# Reshaping a nanobody against a bacterial ABM domain protein

The starting design is a 124-residue nanobody that sits across a helical region and a neighbouring strand of a bacterial ABM domain-containing protein. All structures and binding outcomes here are computer predictions, not measurements.

Target sequence: MVTHLHVGFKIKNYEQWKQGYDASAKLRKASGEISFQVFRNVDDPNTVTVLSAQKSAEKVQAFLDSPDLKARMKAAGIIEMGRMLIMEQMDSGTH

Starting design: QVQLVESGGGLVQAGGSLRLSCAASRRFVILQDMAWFRQAPGKEREFVAKIGIYLGDTTYGDSVKGRFTISRDKGKNTVYLQMDSLKPEDTAVYYCAARKQYSRDNSAEEFDYWGQGTQVTVSS

The predicted pose of the binder on its target:
Amino acid sequence: MVTHLHVGFKIKNYEQWKQGYDASAKLRKASGEISFQVFRNVDDPNTVTVLSAQKSAEKVQAFLDSPDLKARMKAAGIIEMGRMLIMEQMDSGTH
Amino acid sequence: QVQLVESGGGLVQAGGSLRLSCAASRRFVILQDMAWFRQAPGKEREFVAKIGIYLGDTTYGDSVKGRFTISRDKGKNTVYLQMDSLKPEDTAVYYCAARKQYSRDNSAEEFDYWGQGTQVTVSS
Repeated sequence: MVTHLHVGFKIKNYEQWKQGYDASAKLRKASGEISFQVFRNVDDPNTVTVLSAQKSAEKVQAFLDSPDLKARMKAAGIIEMGRMLIMEQMDSGTH
Repeated sequence: QVQLVESGGGLVQAGGSLRLSCAASRRFVILQDMAWFRQAPGKEREFVAKIGIYLGDTTYGDSVKGRFTISRDKGKNTVYLQMDSLKPEDTAVYYCAARKQYSRDNSAEEFDYWGQGTQVTVSS
């Protein structure tokens, strides 16, 4: 069942973080990521939110339990964790 | 779907050391930090220490800074509290706690999940 993941955090530098994020794309796909959206706060552009669709909640949990995750987050310049949620999508659309 | 199980409590003489463990099991819940609280008879629960799950950042209560160390096993869902230079005033039931959402507010009301507690008694 498709699951959605919301992860917020504060970063030191967006370009540093984005390089690490882009470099992990194959690993994230292999770990069950279907799609992603990256957001920056307008009035605090070093606060980032990622929304992603994931193949299953079990795969999300396994990713979050990875022993390498802490080192990757620090290397990407993440300095503070924000909201993290496992979510069910109830609707989507365009106008 | 979170269980927290403390262990390692006991009786120790003043000046001694003790190490507490908290094993967490969880399913479909993201924990952001884990903490130790303590409660002496007739008092409210007091914040002791916390550690962030993903960044490893730590925070200590003023009464334990320099004497207590919180840590986490990299490959396990276990958090430890190393208690050194123990004093009789450290006598309390020690509780493991965890929460889903980061906050700089470390009051007990901000924590979602609690263990049953382990007794620590420090004799003079």

Numbering runs sequentially along each chain, not by an antibody scheme. In the binder's CDR1, Arg26 pairs with target Asp65, and Ile30 rests on target Leu64 and Met84 through Ile86. CDR2 covers a largely nonpolar patch around target Met81, while CDR3 reaches target Glu80.

Each step mutates the binder and compares it with the reference, the best design so far.

## Step 1

Q: What does Tyr54→Lys + Leu55→Ile + Arg104→His do? Tyr54 rests on target Leu64, Leu69, Met81 and Met84. Leu55 lies along target Ile78 through Met81, its backbone hydrogen-bonding to target Lys74. Arg104 pairs with target Glu80.

A: The combination is predicted to be severely damaging, so the reference stays. No reliable complex emerges. Putting charged lysine among nonpolar side chains is a plausible cause.

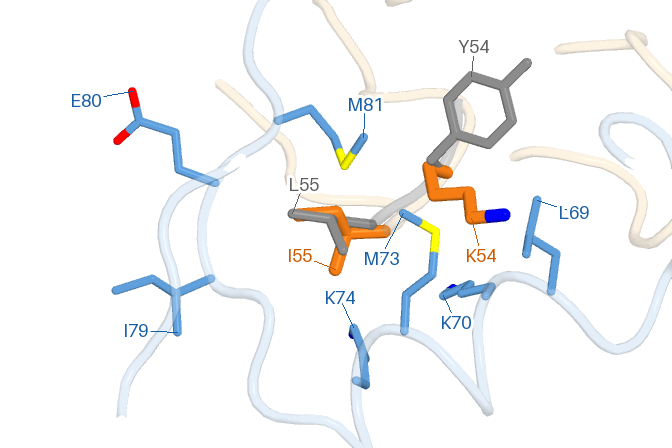
Tyr54→Lys and Leu55→Ile overlaid on the earlier pose near target Leu69, Met73 and Met81, with old side chains gray, new ones orange and target residues blue. Only one of the repeated predictions is pictured each time, with dashes for its possible hydrogen bonds; the text follows the consensus of the predictions, so the two can differ.

## Step 2

Q: How does Phe28→Arg + Gln101→Glu fare? Phe28 lies against target Ala57 and Glu58, and Gln101 grazes target Arg83.

A: The pair is predicted to be tolerated, with no real change, and is not kept. Arg28 only brushes target Ala57 and Ile86, while Glu101 forms a salt bridge with target Arg83. Lost packing and a new charge pair may cancel out.

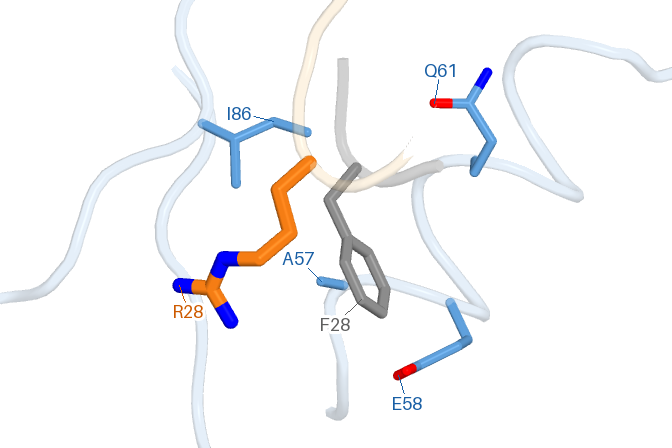
Phe28→Arg beside target Ala57, Glu58, Gln61 and Ile86.

## Step 3

Q: What follows from Tyr54→Lys + Leu55→Glu + Tyr102→Arg? Tyr54 and Leu55 cover the patch around target Met81, and Tyr102 leans on target Glu80.

A: Severe damage is predicted, and the reference stands. The binder cannot be placed with confidence, probably because burying two charges on an oily surface means stripping away their water.

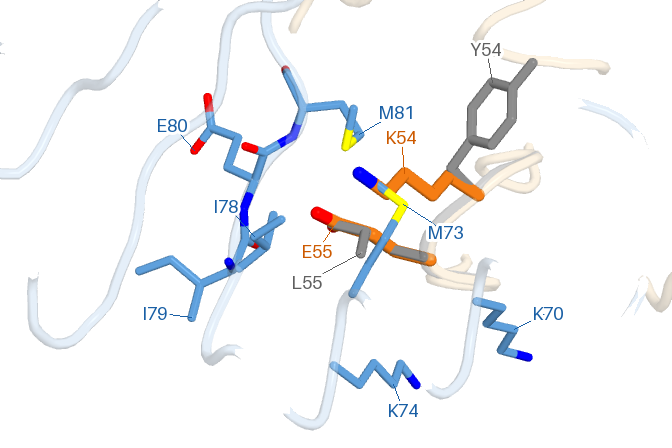
Leu55→Glu and Tyr54→Lys overlaid on the earlier pose near target Met73, Ile78 and Met81.

## Step 4

Q: What about Phe28→Tyr + Gly52→Glu? Phe28 contacts target Ala57 and Glu58, while Gly52 has no stable partner.

A: This pair is predicted to be advantageous and becomes the reference. Tyr28 keeps the ring's packing, hydrogen-bonds to target Glu58 and adds a backbone hydrogen bond with target Gln61. Glu52 grazes target Met81. Elsewhere, Leu55 gains packing on target Lys74 and Gln101 hydrogen-bonds to target Arg83, while Tyr102 slips off target Glu80. The added polar contacts may help, but neither mutation can be credited alone.

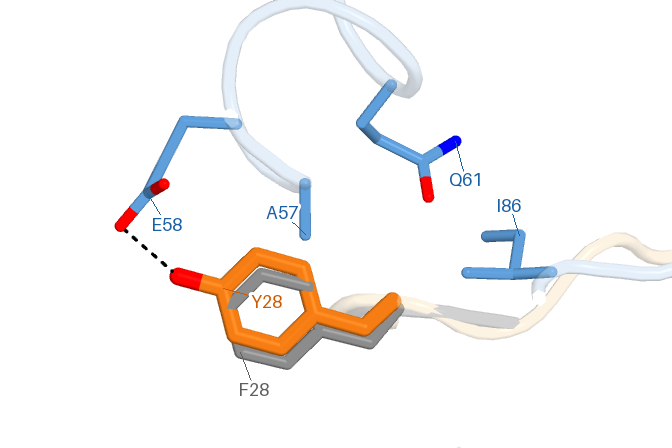
Phe28→Tyr beside target Ala57, Glu58, Gln61 and Ile86.

## Step 5

Q: What happens with Val29→Thr + Gln32→Ile? Val29 skims target Gln61. Gln32 rests on target Met84 and hydrogen-bonds to the backbone of target Gly82.

A: The prediction is advantageous, and both mutations carry forward. Thr29 has no lasting contact, and Ile32 keeps only the packing on Met84, a partner that plausibly suits a nonpolar side chain. Arg27 gains a backbone hydrogen bond with target Gln61, Tyr28 reaches target Ile86, and Asp57 pairs with target Lys74, although Tyr54 loses target Met81.

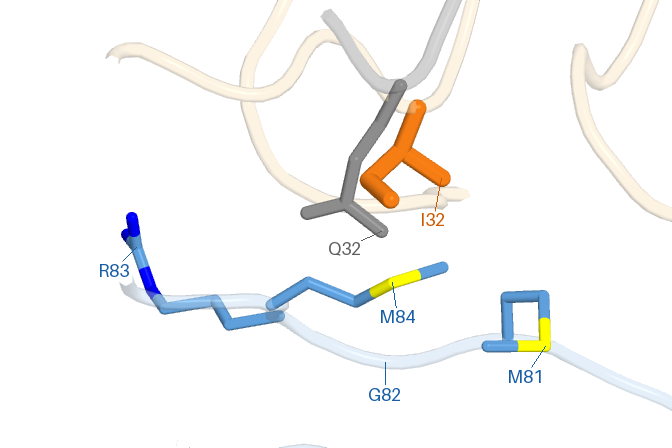
Gln32→Ile beside target Met81, Gly82, Arg83 and Met84.

## Step 6

Q: How does the binder respond to Arg27→Tyr + Tyr28→Phe? Arg27 has the backbone hydrogen bond with target Gln61, and Tyr28 touches target Ala57, Gln61 and Ile86.

A: These mutations are predicted to be highly damaging and are dropped. No dependable pose remains. Phe28 was compatible with the starting pose, so suspicion falls more on Tyr27, though this is not tested alone.

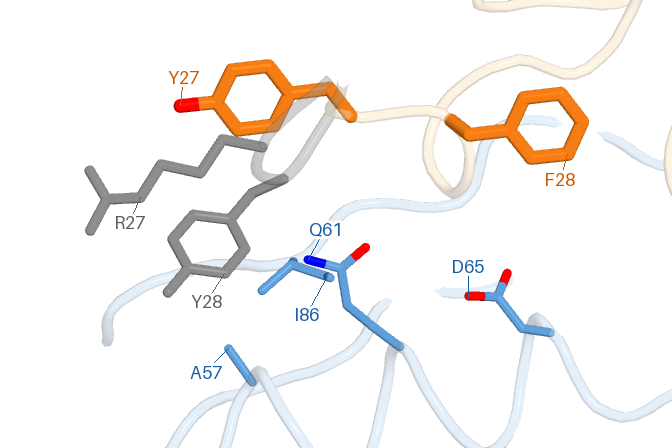
Tyr28→Phe and Arg27→Tyr overlaid on the earlier pose near target Ala57, Gln61, Asp65 and Ile86.

## Step 7

Q: What does Arg26→Gly + Tyr102→Arg bring? Arg26 hydrogen-bonds to target Gln61 and pairs with target Asp65. In this reference, Tyr102 again leans on target Glu80.

A: The change is predicted to be strongly damaging, leaving the reference in place. Gly26 loses both contacts, and Arg102 lies against Glu80 without forming a salt bridge. The bond to Gln61 shifts from Arg27 to Thr29, and the salt bridges of Asp57 and Arg104 disappear. Losing several charge pairs together may explain the drop.

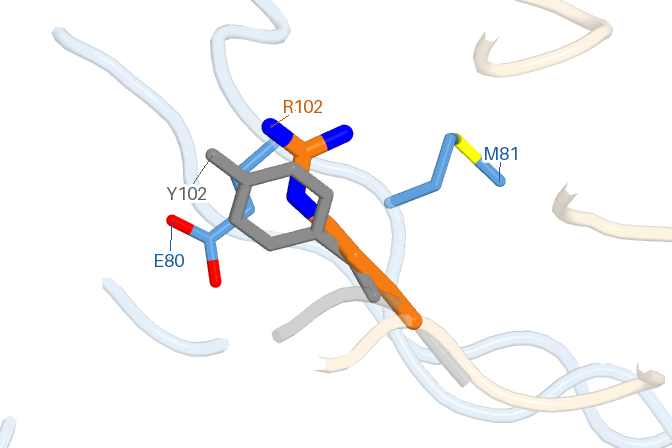
Tyr102→Arg beside target Glu80 and Met81.

## Step 8

Q: What is the effect of Lys100→Thr + Tyr102→Pro + Arg104→His? Lys100 sits near target Arg83, and Tyr102 contacts target Glu80. Arg104 pairs with Glu80 but also approaches target Lys10.

A: The trio is predicted to be strongly advantageous and forms the new reference. Thr100 grazes Arg83, Pro102 settles on target Gly82, and His104 only brushes Glu80. Relief from two positive-to-positive encounters may outweigh the lost salt bridge, and proline may steady the loop against the strand.

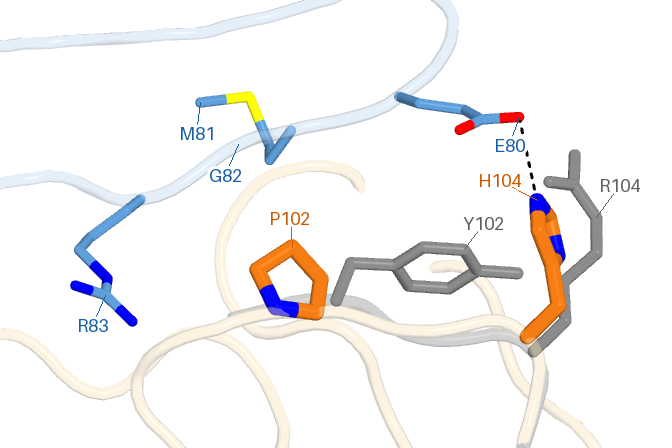
Tyr102→Pro and Arg104→His beside target Glu80, Met81, Gly82 and Arg83.

## Step 9

Q: Where does Ile32→Leu + Glu52→Gly lead? Ile32 rests on target Met84, and Glu52 now packs against target Met81.

A: The pair is predicted to be damaging and is not kept. Leu32 still contacts Met84 and Tyr54 gains target Leu69, but Gly52 touches nothing consistently. Lost cover over Met81 is a likely cost, though leucine's different shape could also matter.

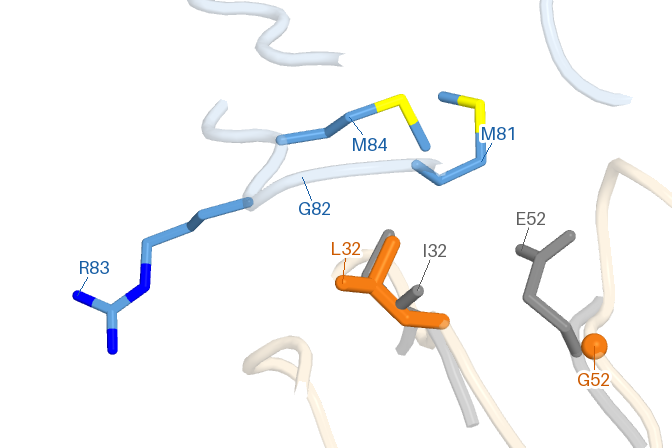
Ile32→Leu and Glu52→Gly beside target Met81, Gly82, Arg83 and Met84.

## Step 10

Q: What comes of Glu52→Gly + Pro102→Tyr + His104→Arg? The outgoing residues respectively contact target Met81, rest on target Gly82 and skim target Glu80.

A: Restoring these starting residues is predicted to be severely damaging, so the reference holds. Gly52 loses Met81, while Tyr102 and Arg104 regain their contacts with Glu80. Ile32 adds target Gly82, Tyr54 adds target Leu69, and the binder's framework Lys74 reaches target Pro67. These gains do not compensate, and the loss, larger than in step 9, suggests that the CDR3 reversions contribute.

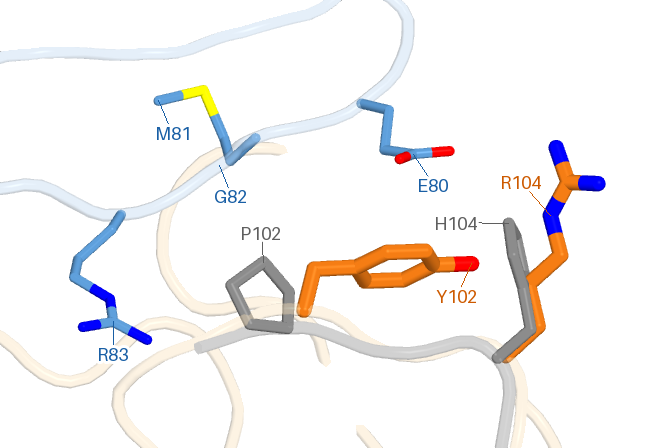
Pro102→Tyr and His104→Arg beside target Glu80, Met81, Gly82 and Arg83.

## Step 11

Q: How does Ile32→Gln + Asp57→Tyr + Thr100→His compare? Ile32 contacts target Met84, Asp57 now only grazes target Lys74 and Ile79, and Thr100 skims target Arg83.

A: The set is predicted to be very damaging and is discarded. Gln32 packs on Arg83 and Met84 and hydrogen-bonds to the target backbone at Gly82 and Met84. Tyr57 bonds to the backbone of Ile79, His100 still just brushes Arg83, and Tyr28 loses target Ile86. These contacts do not readily explain so large a drop.

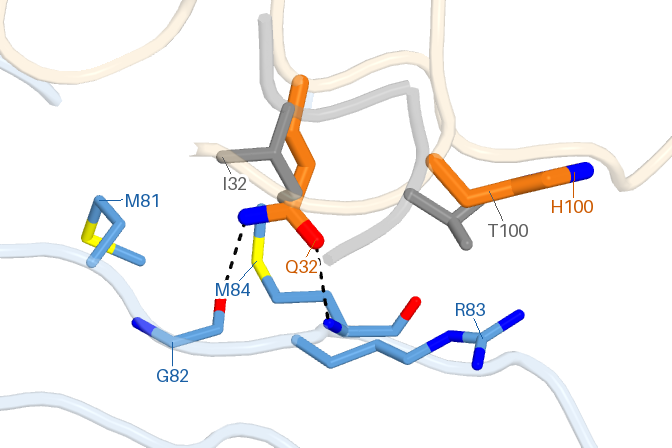
Ile32→Gln and Thr100→His beside target Met81, Gly82, Arg83 and Met84.

## Step 12

Q: What results from Tyr54→Val + Pro102→Met? Tyr54 spans target Leu64, Met81 and Met84, and Pro102 sits on target Gly82.

A: Heavy damage is predicted, and the reference is unchanged. No trustworthy pose is found. Valine is nonpolar but may be too short to replace the ring, while methionine gives up proline's rigidity.

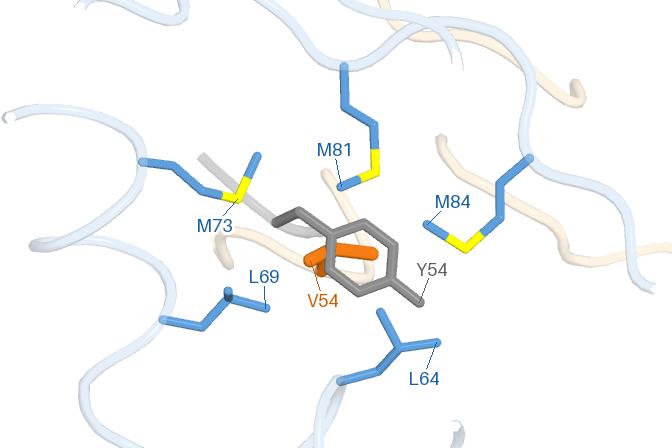
Tyr54→Val overlaid near target Leu64, Leu69, Met73, Met81 and Met84.

## Step 13

Q: What does Tyr54→Arg + Leu55→Gln + Gly56→Asn do? Tyr54 covers target Leu64, Met81 and Met84. Leu55 nestles among target Met73, Lys74 and Ile78 through Met81, and Gly56 grazes target Lys70.

A: All three are left behind, as the set is predicted to be severely damaging. The placement becomes uncertain. As in step 3, polar replacements probably suit this nonpolar patch poorly.

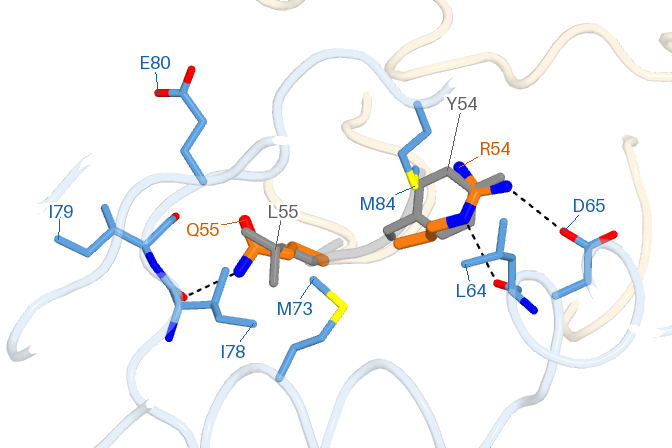
Leu55→Gln and Tyr54→Arg near target Leu64, Met73, Ile78 and Met84.

## Step 14

Q: How does Tyr28→His + Gln101→Glu perform? Tyr28 contacts target Ala57, Gln61 and Ile86, and Gln101 hydrogen-bonds to target Arg83.

A: The reference stays, because the pair is predicted to be damaging. His28 retains only Ile86, while Glu101 packs against Arg83 and forms a salt bridge. As in step 2, that bridge accompanies thinner packing at position 28 and brings no net gain.

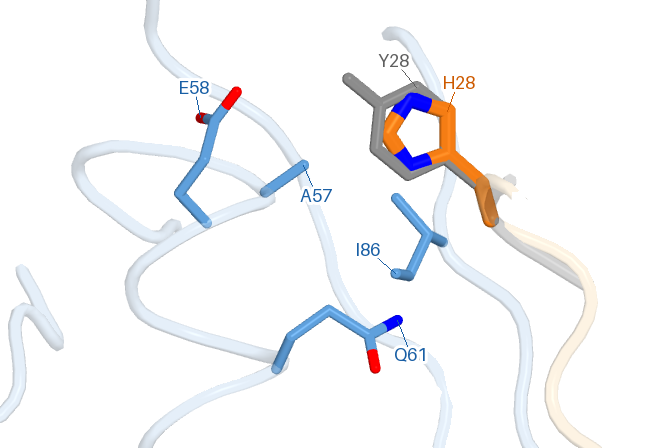
Tyr28→His beside target Ala57, Glu58, Gln61 and Ile86.

## Step 15

Q: What happens with Arg27→Glu + Asp57→Tyr? Arg27 has its backbone hydrogen bond with target Gln61, and Asp57 skims target Lys74 and Ile79.

A: This pair is predicted to be highly damaging and is not adopted. No reliable complex forms. Tyr57 still allowed a pose in step 11, so the charge reversal at position 27, near acidic target Asp65, may contribute.

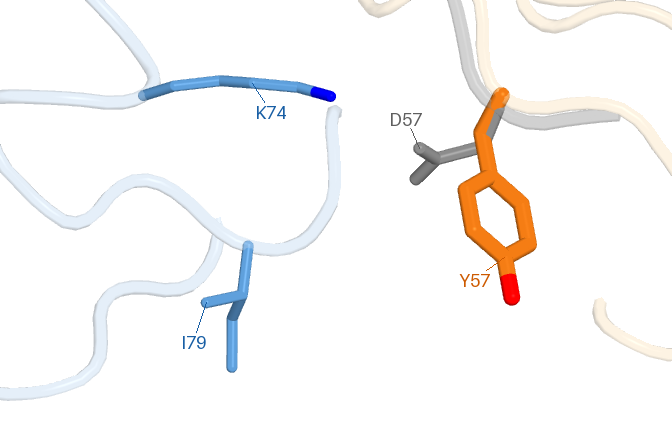
Asp57→Tyr overlaid on the earlier pose near target Lys74 and Ile79.

## Step 16

Q: What about Ile32→Val + Leu55→Phe? Ile32 rests on target Met84. Leu55 lies among target Met73, Lys74 and Ile78 through Met81, with a backbone hydrogen bond to Lys74.

A: The prediction is strongly damaging, and neither mutation is kept. Val32 only grazes target Gly82 and Met84. Phe55 keeps leucine's packing partners, but its backbone bond moves to target Lys70. Tyr54 gains target Leu69, while Glu52 loses Met81. The ring may displace CDR2, and valine may leave a gap.

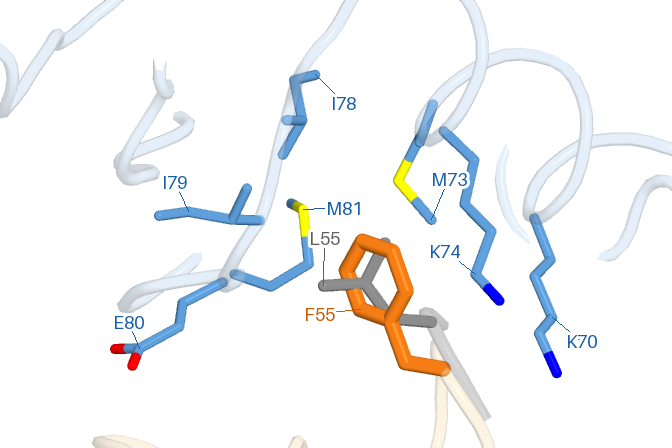
Leu55→Phe beside target Lys70, Met73, Lys74, Ile78 and Met81.

## The resulting design

The best design comes from step 8 and carries Phe28→Tyr + Val29→Thr + Gln32→Ile + Gly52→Glu + Lys100→Thr + Tyr102→Pro + Arg104→His. It is predicted to bind far better than the start, with a confidently modelled interface.

Final design: QVQLVESGGGLVQAGGSLRLSCAASRRYTILIDMAWFRQAPGKEREFVAKIEIYLGDTTYGDSVKGRFTISRDKGKNTVYLQMDSLKPEDTAVYYCAARTQPSHDNSAEEFDYWGQGTQVTVSS

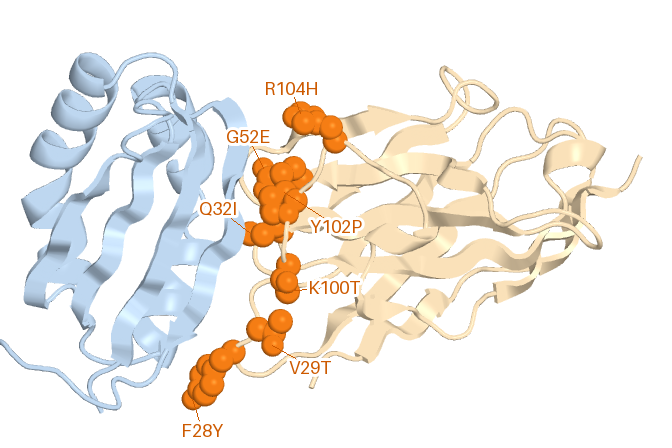
The final complex, with the target pale blue, the binder pale orange and side chains that differ from the start as orange spheres.

## What this target wants

The predictions favor close nonpolar packing between the target's helices and strand. In CDR2, that means a large aromatic Tyr54 over target Leu64, Met81 and Met84, leucine at 55 beside target Met73 and Ile78, and Glu52 against target Met81. In CDR1, they favor Tyr28 across target Ala57, Gln61 and Ile86, with Ile30 and Ile32 on target Met84 and arginines retained at 26 and 27. In CDR3, they favor compact Pro102 on target Gly82, Gln101 hydrogen-bonding to target Arg83, and less positive charge at 100 and 104.

The predictions disfavor charged, polar or smaller replacements at 54, substitutes for Leu55 or Ile32, tyrosine at 57, and trading packing for extra salt bridges. Because every step combines mutations, each preference for a single position remains an inference.